Interviewer: What is the target?

Designer: A helix-turn-helix transcriptional regulator from Mycobacteriales, possibly just one domain of it. The site spans helices and adjoining loops, mixing charged, polar and hydrophobic side chains. Every structure and binding outcome here is computed, not measured.

Interviewer: The target sequence is: MQVRDGKQIRRWRMQRRYSQRELAFLVQRSQSTIHLIETGKLRQISEDLAVAIASRLDVPWADLFDAHEIEPVSAVAHGA

The starting nanobody, numbered sequentially along its chain, is: QVQLQESGGGLVQAGGSLRLSCAVSGSLSSIYQMDWYRQAPGKQRELVASLNSDGITAYADSVKGRFTITRDNAKNTVYLQMNSLKPEDTAVYYCHARKRGSSYGSPAEEYWGQGTQVTVSS

Folding the sequences together gives this model.
């Protein structure tokens, strides 16, 4: 699955009053993984992780992730 | 307006078992996550086990394979089954609930129980 916008994941995490470490615990991943997702450095993640993040944030997964695995438009926009 | 009441704590020998219960009452709609925390003397409170409304669980590494969180919806009760207890598990155990805020973007509401003492003797 493709992360739509890692900043939005950060905003929802803060709204739910989770630290990155707490959210990582809840989805059974490293804090580094959560940080990389939120900063846009990790855009492709497994379906299981995407569903777990959305479930723990109590947000519909389609609000945070695309089922289409590739979203290259932002890199092209900078080049254009 | 959620009340959480823990029970089932006590003194147990190392290697023994206890089951903690958390009875949940009040305004139960929009509760989406139930957790168990513990706090040993002189330590920070730590998350031990979590179960959300989608059935997703998570456990601290120190308790994996020994502790199990479950829910009985008919009784509005969450359990922590604790097996193979160690002296290091000695702590006050707290039930915790997360409830959706009043609007989509509002912060989650958190509720805490008063805690139940678990003491594991060697």
């Amino acid at each position: 699955m493709q992360v739509r916008d890692g900043k939005q994941i950060r905003r929802w995490r803060m709204q739910r009053r989770y630290s990155q470490r707490e959210l990582a615990f809840l989805v059974q991943r490293s804090q580094s993984t959560i940080h990389l997702i939120e900063t846009g450095k990790l855009r492709q993640i497994s379906e299981d992780l995407a569903v777990a993040i959305a479930s723990r944030l109590d947000v519909p997964w389609a609000d945070l992730f695309d089922a289409h695995e590739i979203e290259p438009v932002s890199a092209v926009a900078h080049g254009a | 307006q959620v009340q959480l009441q823990e029970s089932g704590g006590g003194l147990v020998q190392a290697g023994g078992s206890l089951r903690l219960s958390c009875a949940v009452s009040g305004s139960l709609s929009s509760i989406y996550q139930m957790d168990w925390y513990r706090q040993a003397p002189g330590k920070q409170r730590e998350l031990v086990a979590s179960l959300n409304s989608d059935g997703i669980t998570a456990y601290a590494d120190s308790v994996k394979g020994r502790f199990t969180i479950t829910r009985d919806n008919a009784k509005n009760t969450v359990y922590l089954q604790m097996n193979s207890l160690k002296p290091e598990d000695t702590a006050v155990y707290y039930c915790h609930a997360r409830k959706r805020g009043s609007s989509y973007g509002s912060p989650a509401e958190e509720y805490w129980g008063q805690g139940t003492q678990v003491t594991v003797s060697s």

Assume R98→E is introduced in its CDR3. Is binding predicted to drop?

Designer: Yes, sharply. Binder R98 packs against target Y18 and hydrogen-bonds to it and to the target's R16 backbone. The mutant has no reliable pose, perhaps because glutamate is shorter and cannot donate hydrogen bonds.

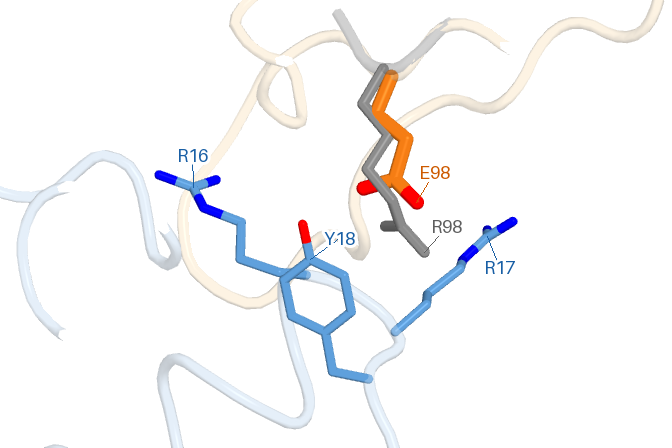
R98→E overlaid on the parent's pose near target R16, R17 and Y18, with the old side chain gray, the new orange and target residues blue. In every panel, a dashed line is a polar contact in that particular model; the text counts only contacts that most of the models share.

Interviewer: True or false: Y59→V in CDR2 strengthens predicted binding.

Designer: False; it's essentially unchanged. Either side chain only grazes target F25 and Q28, so the ring seems dispensable. The parent sequence stays.

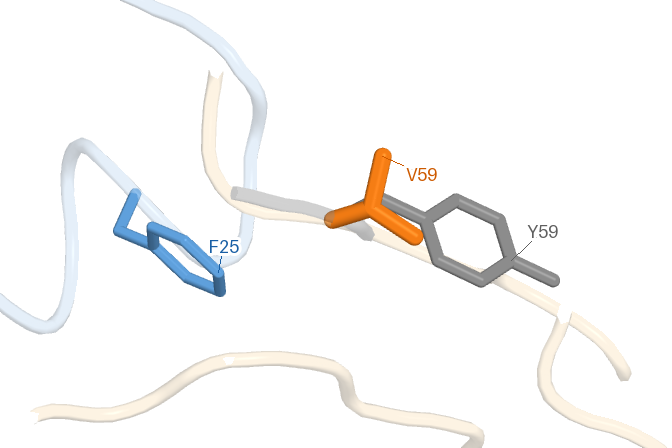
Y59→V beside target F25.

Interviewer: Is predicted binding lower or higher after N52→Y in CDR2?

Designer: Much lower. Binder N52 hydrogen-bonds to target S55, while the mutant can't be placed confidently. The ring may be too bulky for this spot.

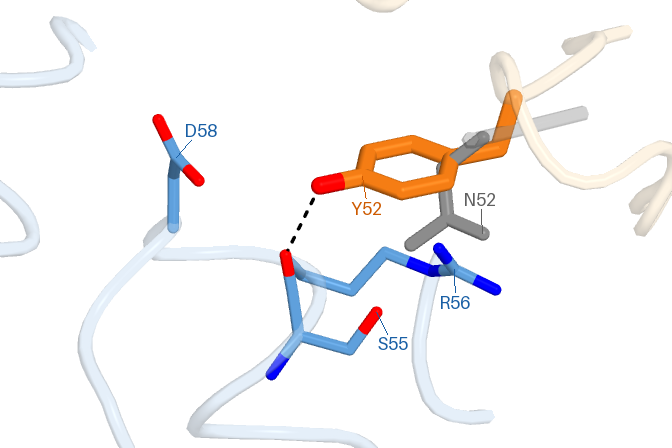
N52→Y near target S55, R56 and D58.

Interviewer: Characterise the predicted outcome of A58→N with Y59→D.

Designer: Severely impaired binding, with no dependable pose. Binder A58 nestles against target F25, L26 and Q28, a largely hydrophobic patch that may resist a larger polar group. Either substitution could be responsible, though.

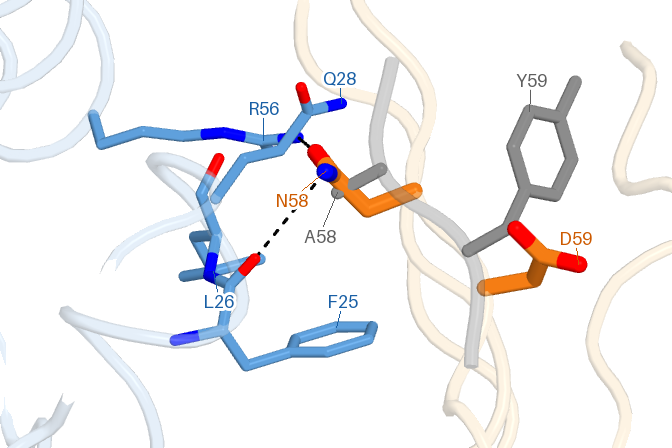
A58→N and Y59→D near target F25, L26, Q28 and R56.

Interviewer: What's the verdict on G105→Y in CDR3?

Designer: Favourable: predicted binding improves. Glycine hardly reaches target W12 and Q15. Tyrosine packs against W12, plausibly burying aromatic surface, and its backbone hydrogen-bonds to Q15. This mutant becomes the parent sequence.

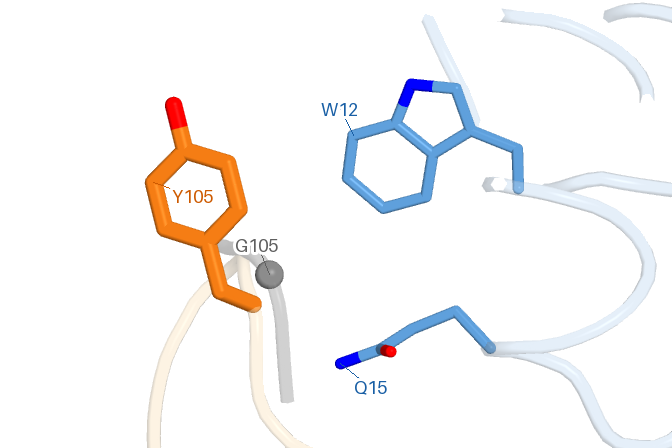
G105→Y beside target W12 and Q15.

Interviewer: Does Y32→W in CDR1, with E110→L in CDR3, leave predicted binding unchanged?

Designer: No, it goes up. Binder Y32 rests on target D58. The broader tryptophan also covers target R16 and Y18, and hydrogen-bonds to Y18 and the R56 backbone. Leucine packs against target R17, which glutamate only brushed. Other contacts rearrange, with binder R98 gaining a salt bridge to target E22. The credit can't be divided yet, and both substitutions enter the parent sequence.

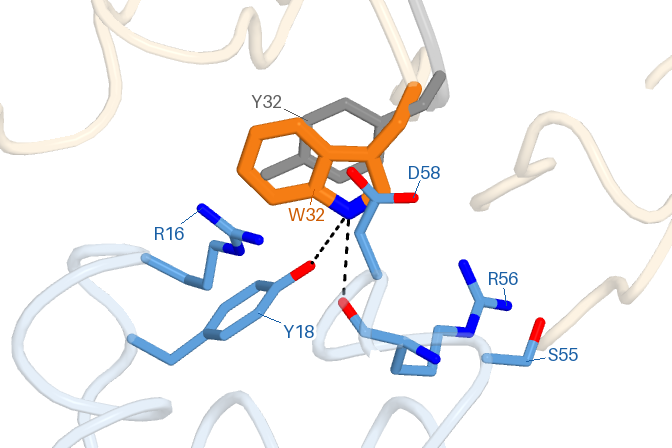
Y32→W among target R16, Y18, S55, R56 and D58.

Interviewer: Suppose CDR2 takes I56→D. Is binding predicted to drop?

Designer: No, it should stay level. The backbone hydrogen bond to target R56 survives. Aspartate adds a bond to target S55, while binder K64 loses its bond to target Q28, perhaps an even trade. Isoleucine stays.

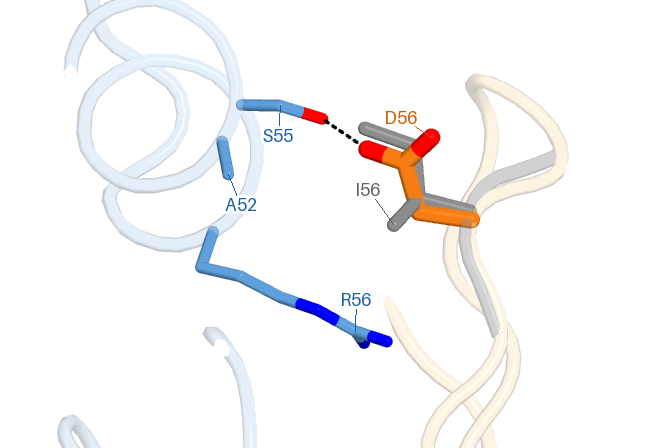
I56→D near target A52, S55 and R56.

Interviewer: True or false: Y104→F with P107→D, both in CDR3, strengthens predicted binding.

Designer: False; it's about the same. Phenylalanine keeps the packing on target W12 and the backbone bond to target Q15. Aspartate lies against target R17 as proline did, without forming a salt bridge. Neither is kept.

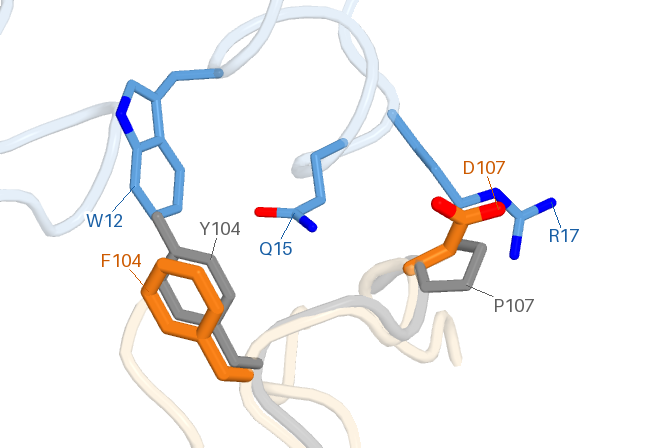
Y104→F and P107→D near target W12, Q15 and R17.

Interviewer: Is predicted binding lower or higher after N52→H?

Designer: Lower. Asparagine hydrogen-bonds to target S55, including its backbone, whereas histidine just leans on target R56. The neighbouring backbone bond from binder I56 to R56 also goes. As with tyrosine, a ring seems a poor fit.

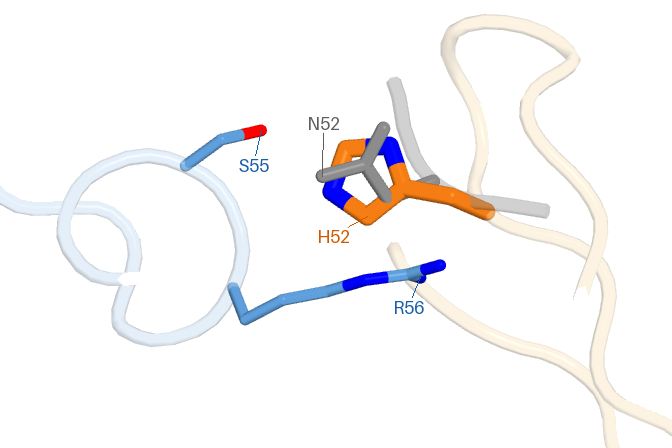
N52→H beside target S55 and R56.

Interviewer: Characterise the predicted outcome of N52→Q with P107→Q.

Designer: Impaired binding. Binder Q52 bonds to target S55 and R56 but misses the S55 backbone, and binder W32 and S50 lose their bonds to R56. Binder Q107 still packs on target R17. I suspect the extra length at 52, though the pairing prevents certainty.

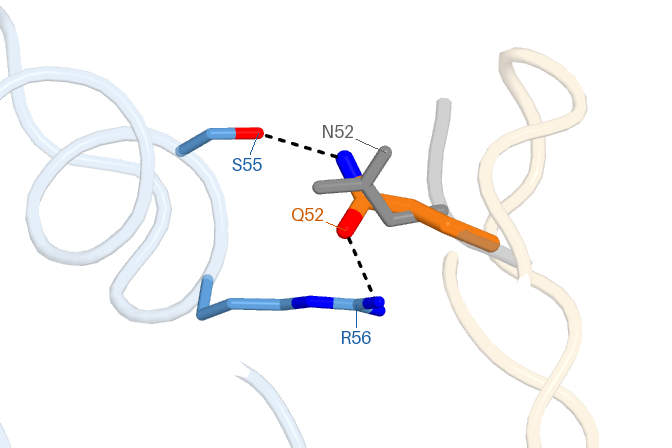
N52→Q beside target S55 and R56.

Interviewer: What's the verdict on L110→Q?

Designer: Unfavourable, with weaker predicted binding. Glutamine scarcely meets target R17, and binder A108 stops packing there too. Since glutamate also made little contact, arginine's hydrocarbon stem apparently prefers a nonpolar partner here. Leucine stays.

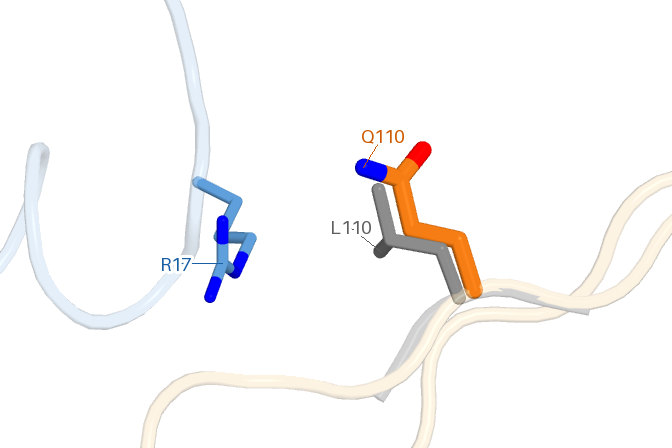
L110→Q beside target R17.

Interviewer: Does L51→M in CDR2 leave predicted binding unchanged?

Designer: Essentially, yes. Both side chains are hydrophobic and only skim target R56, so the parent sequence stands.

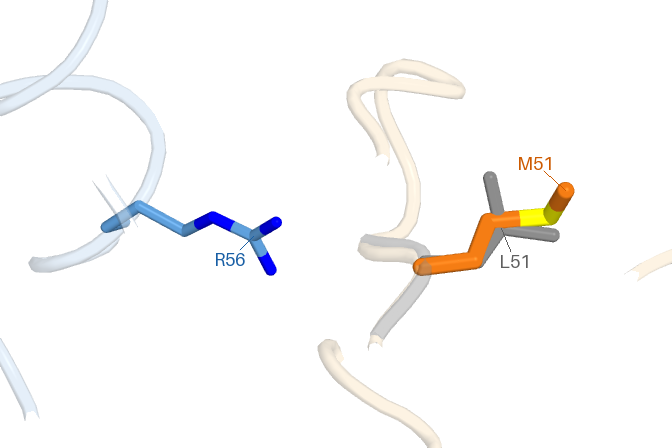
L51→M near target R56.

Interviewer: Assume Q33→L is introduced in CDR1. Is binding predicted to drop?

Designer: Yes, steeply. Binder Q33 hydrogen-bonds to target Y18 and R56 and packs against target Y18 and L26. Leucine only packs on R56. The pose shifts, and binder W32 and N52 lose contacts, suggesting that the amide holds this region in register.

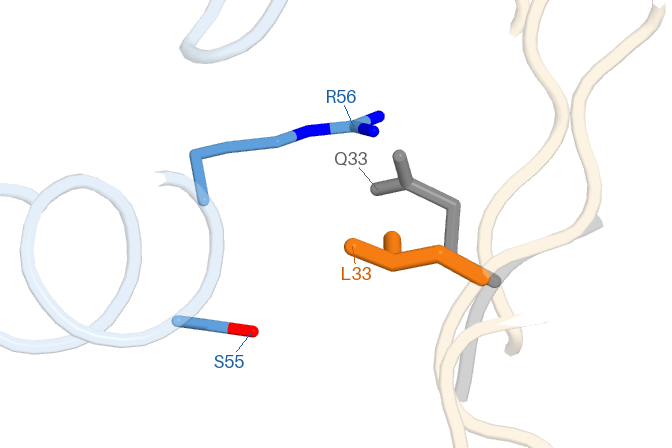
Q33→L near target S55 and R56, with the old binder overlaid on the new pose.

Interviewer: True or false: W32→D with D54→T strengthens predicted binding.

Designer: False; it weakens. Neither new residue holds a lasting contact. Tryptophan's coverage of target R16, Y18 and D58 disappears, as does binder D54's hydrogen bond to target S55. Nearby CDR2 bonds go too, and new CDR3 contacts apparently don't compensate. Neither substitution can be blamed alone.

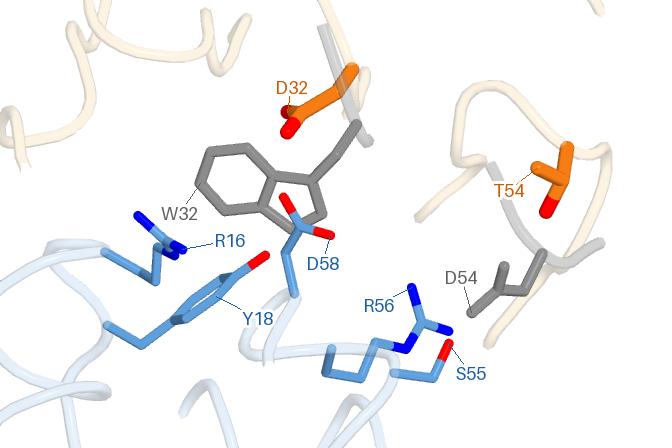
W32→D and D54→T near target R16, Y18, S55, R56 and D58.

Interviewer: Is predicted binding lower or higher after Y104→F alone?

Designer: Neither; essentially the same. This time the residue loses its packing on target W12 and its backbone bond to target Q15, so the contacts don't explain the level result. Tyrosine stays.

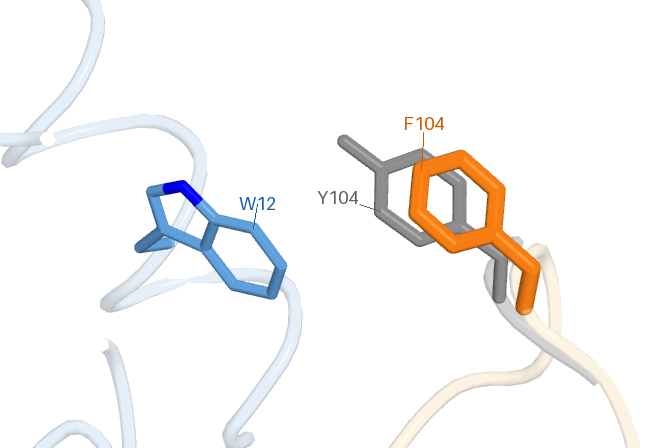
Y104→F beside target W12.

Interviewer: Characterise the predicted outcome of T57→H in CDR2.

Designer: Unchanged binding. Both residues sit at the fringe, hardly meeting target R56. Binder A108 loses its packing on target R17 without evident cost. The substitution isn't kept.

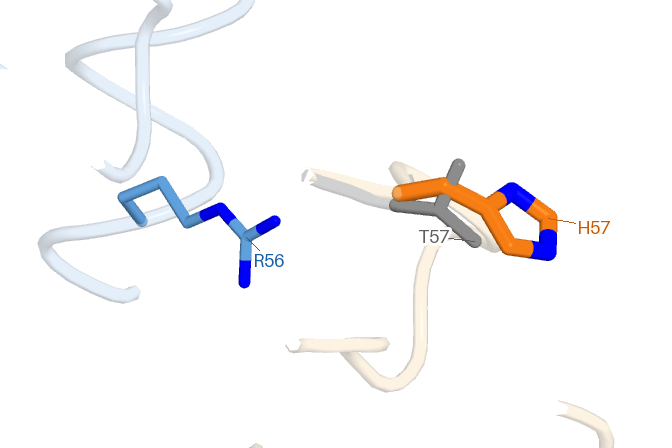
T57→H near target R56.

Interviewer: What's the verdict on R98→L with A108→Q?

Designer: Very unfavourable, with much weaker predicted binding. Leucine can't reproduce arginine's salt bridge to target E22 or its bonds to the target's R16 and R17 backbone. Glutamine loses alanine's close packing on those arginines and its backbone bonds to target Q15 and R17. Binder W32 loses contacts as well. The result echoes R98→E, but both substitutions may contribute.

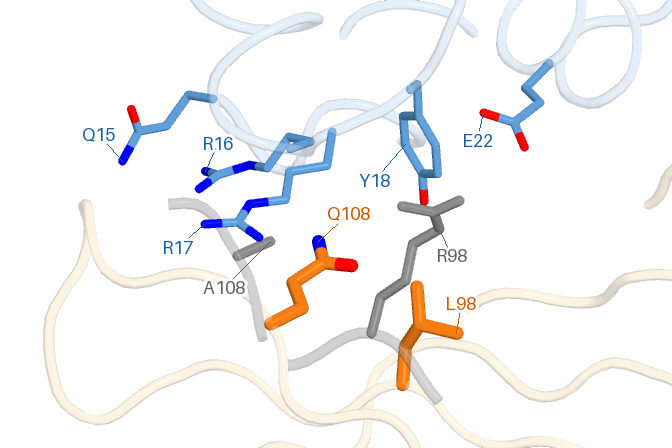
R98→L and A108→Q near target Q15, R16, R17, Y18 and E22.

Interviewer: Does A58→D with Y59→F leave predicted binding unchanged?

Designer: No, it goes down. Aspartate gives up alanine's packing on target F25 and L26, while binder position 59 stays marginal. Since valine was tolerated at 59, the likelier cause is a charge facing that hydrophobic patch.

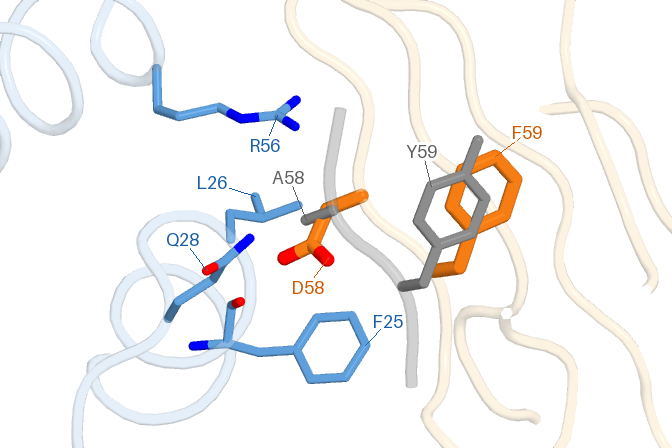
A58→D and Y59→F near target F25, L26, Q28 and R56.

Interviewer: Suppose I56→L is introduced. Is binding predicted to drop?

Designer: No, it's predicted to rise. Leucine keeps the backbone bond to target R56 and adds packing on target A52 and R56. Branching further from the backbone may let it reach surface that the parent's isoleucine misses and aspartate doesn't cover. It joins the parent sequence.

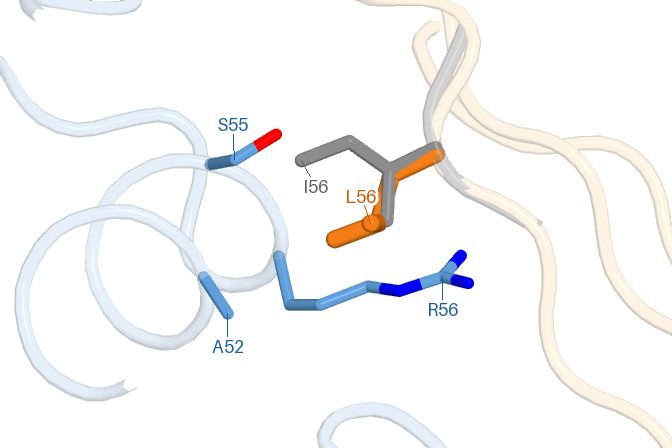
I56→L beside target A52, S55 and R56.

Interviewer: Which design is best overall?

Designer: That one, carrying Y32→W, I56→L, G105→Y and E110→L. It is predicted to bind far better than the start, with a confidently modelled interface.

Its sequence is: QVQLQESGGGLVQAGGSLRLSCAVSGSLSSIWQMDWYRQAPGKQRELVASLNSDGLTAYADSVKGRFTITRDNAKNTVYLQMNSLKPEDTAVYYCHARKRGSSYYSPAELYWGQGTQVTVSS

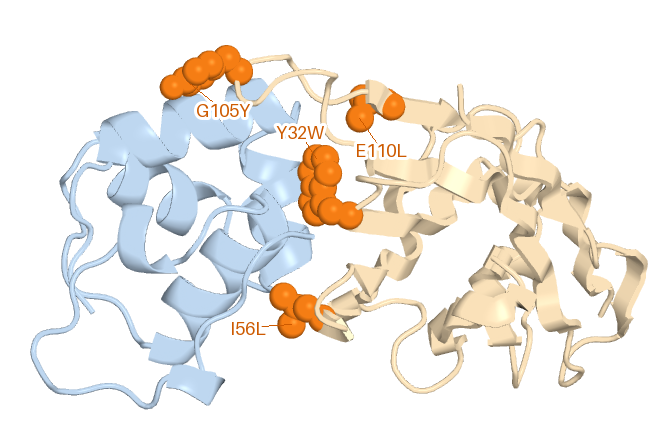
The final complex, with the target pale blue, the binder pale orange and side chains that differ from the start as orange spheres.

Interviewer: So what does this target want from a binder?

Designer: The predictions favour a precise polar core. That means binder R98 reaching target E22 and the R16–R17 backbone, binder Q33 bonding to target Y18 and R56, and compact binder N52 bonding to target S55.

Around it, they favour close packing: leucine at binder 56 against target A52 and R56, leucine at binder 110 against target R17, and tyrosine at binder 105, in the loop covering target W12 and Q15. Tryptophan at binder 32 and alanine at 58 and 108 also look well suited, though that evidence comes from paired substitutions. Binder positions 51, 57 and 59 each tolerate the single replacement tried.

They disfavour removing the positive charge at binder 98 or the amide at 33, enlarging 52, and putting polar side chains at 110 or at 58, where the binder meets target F25 and L26.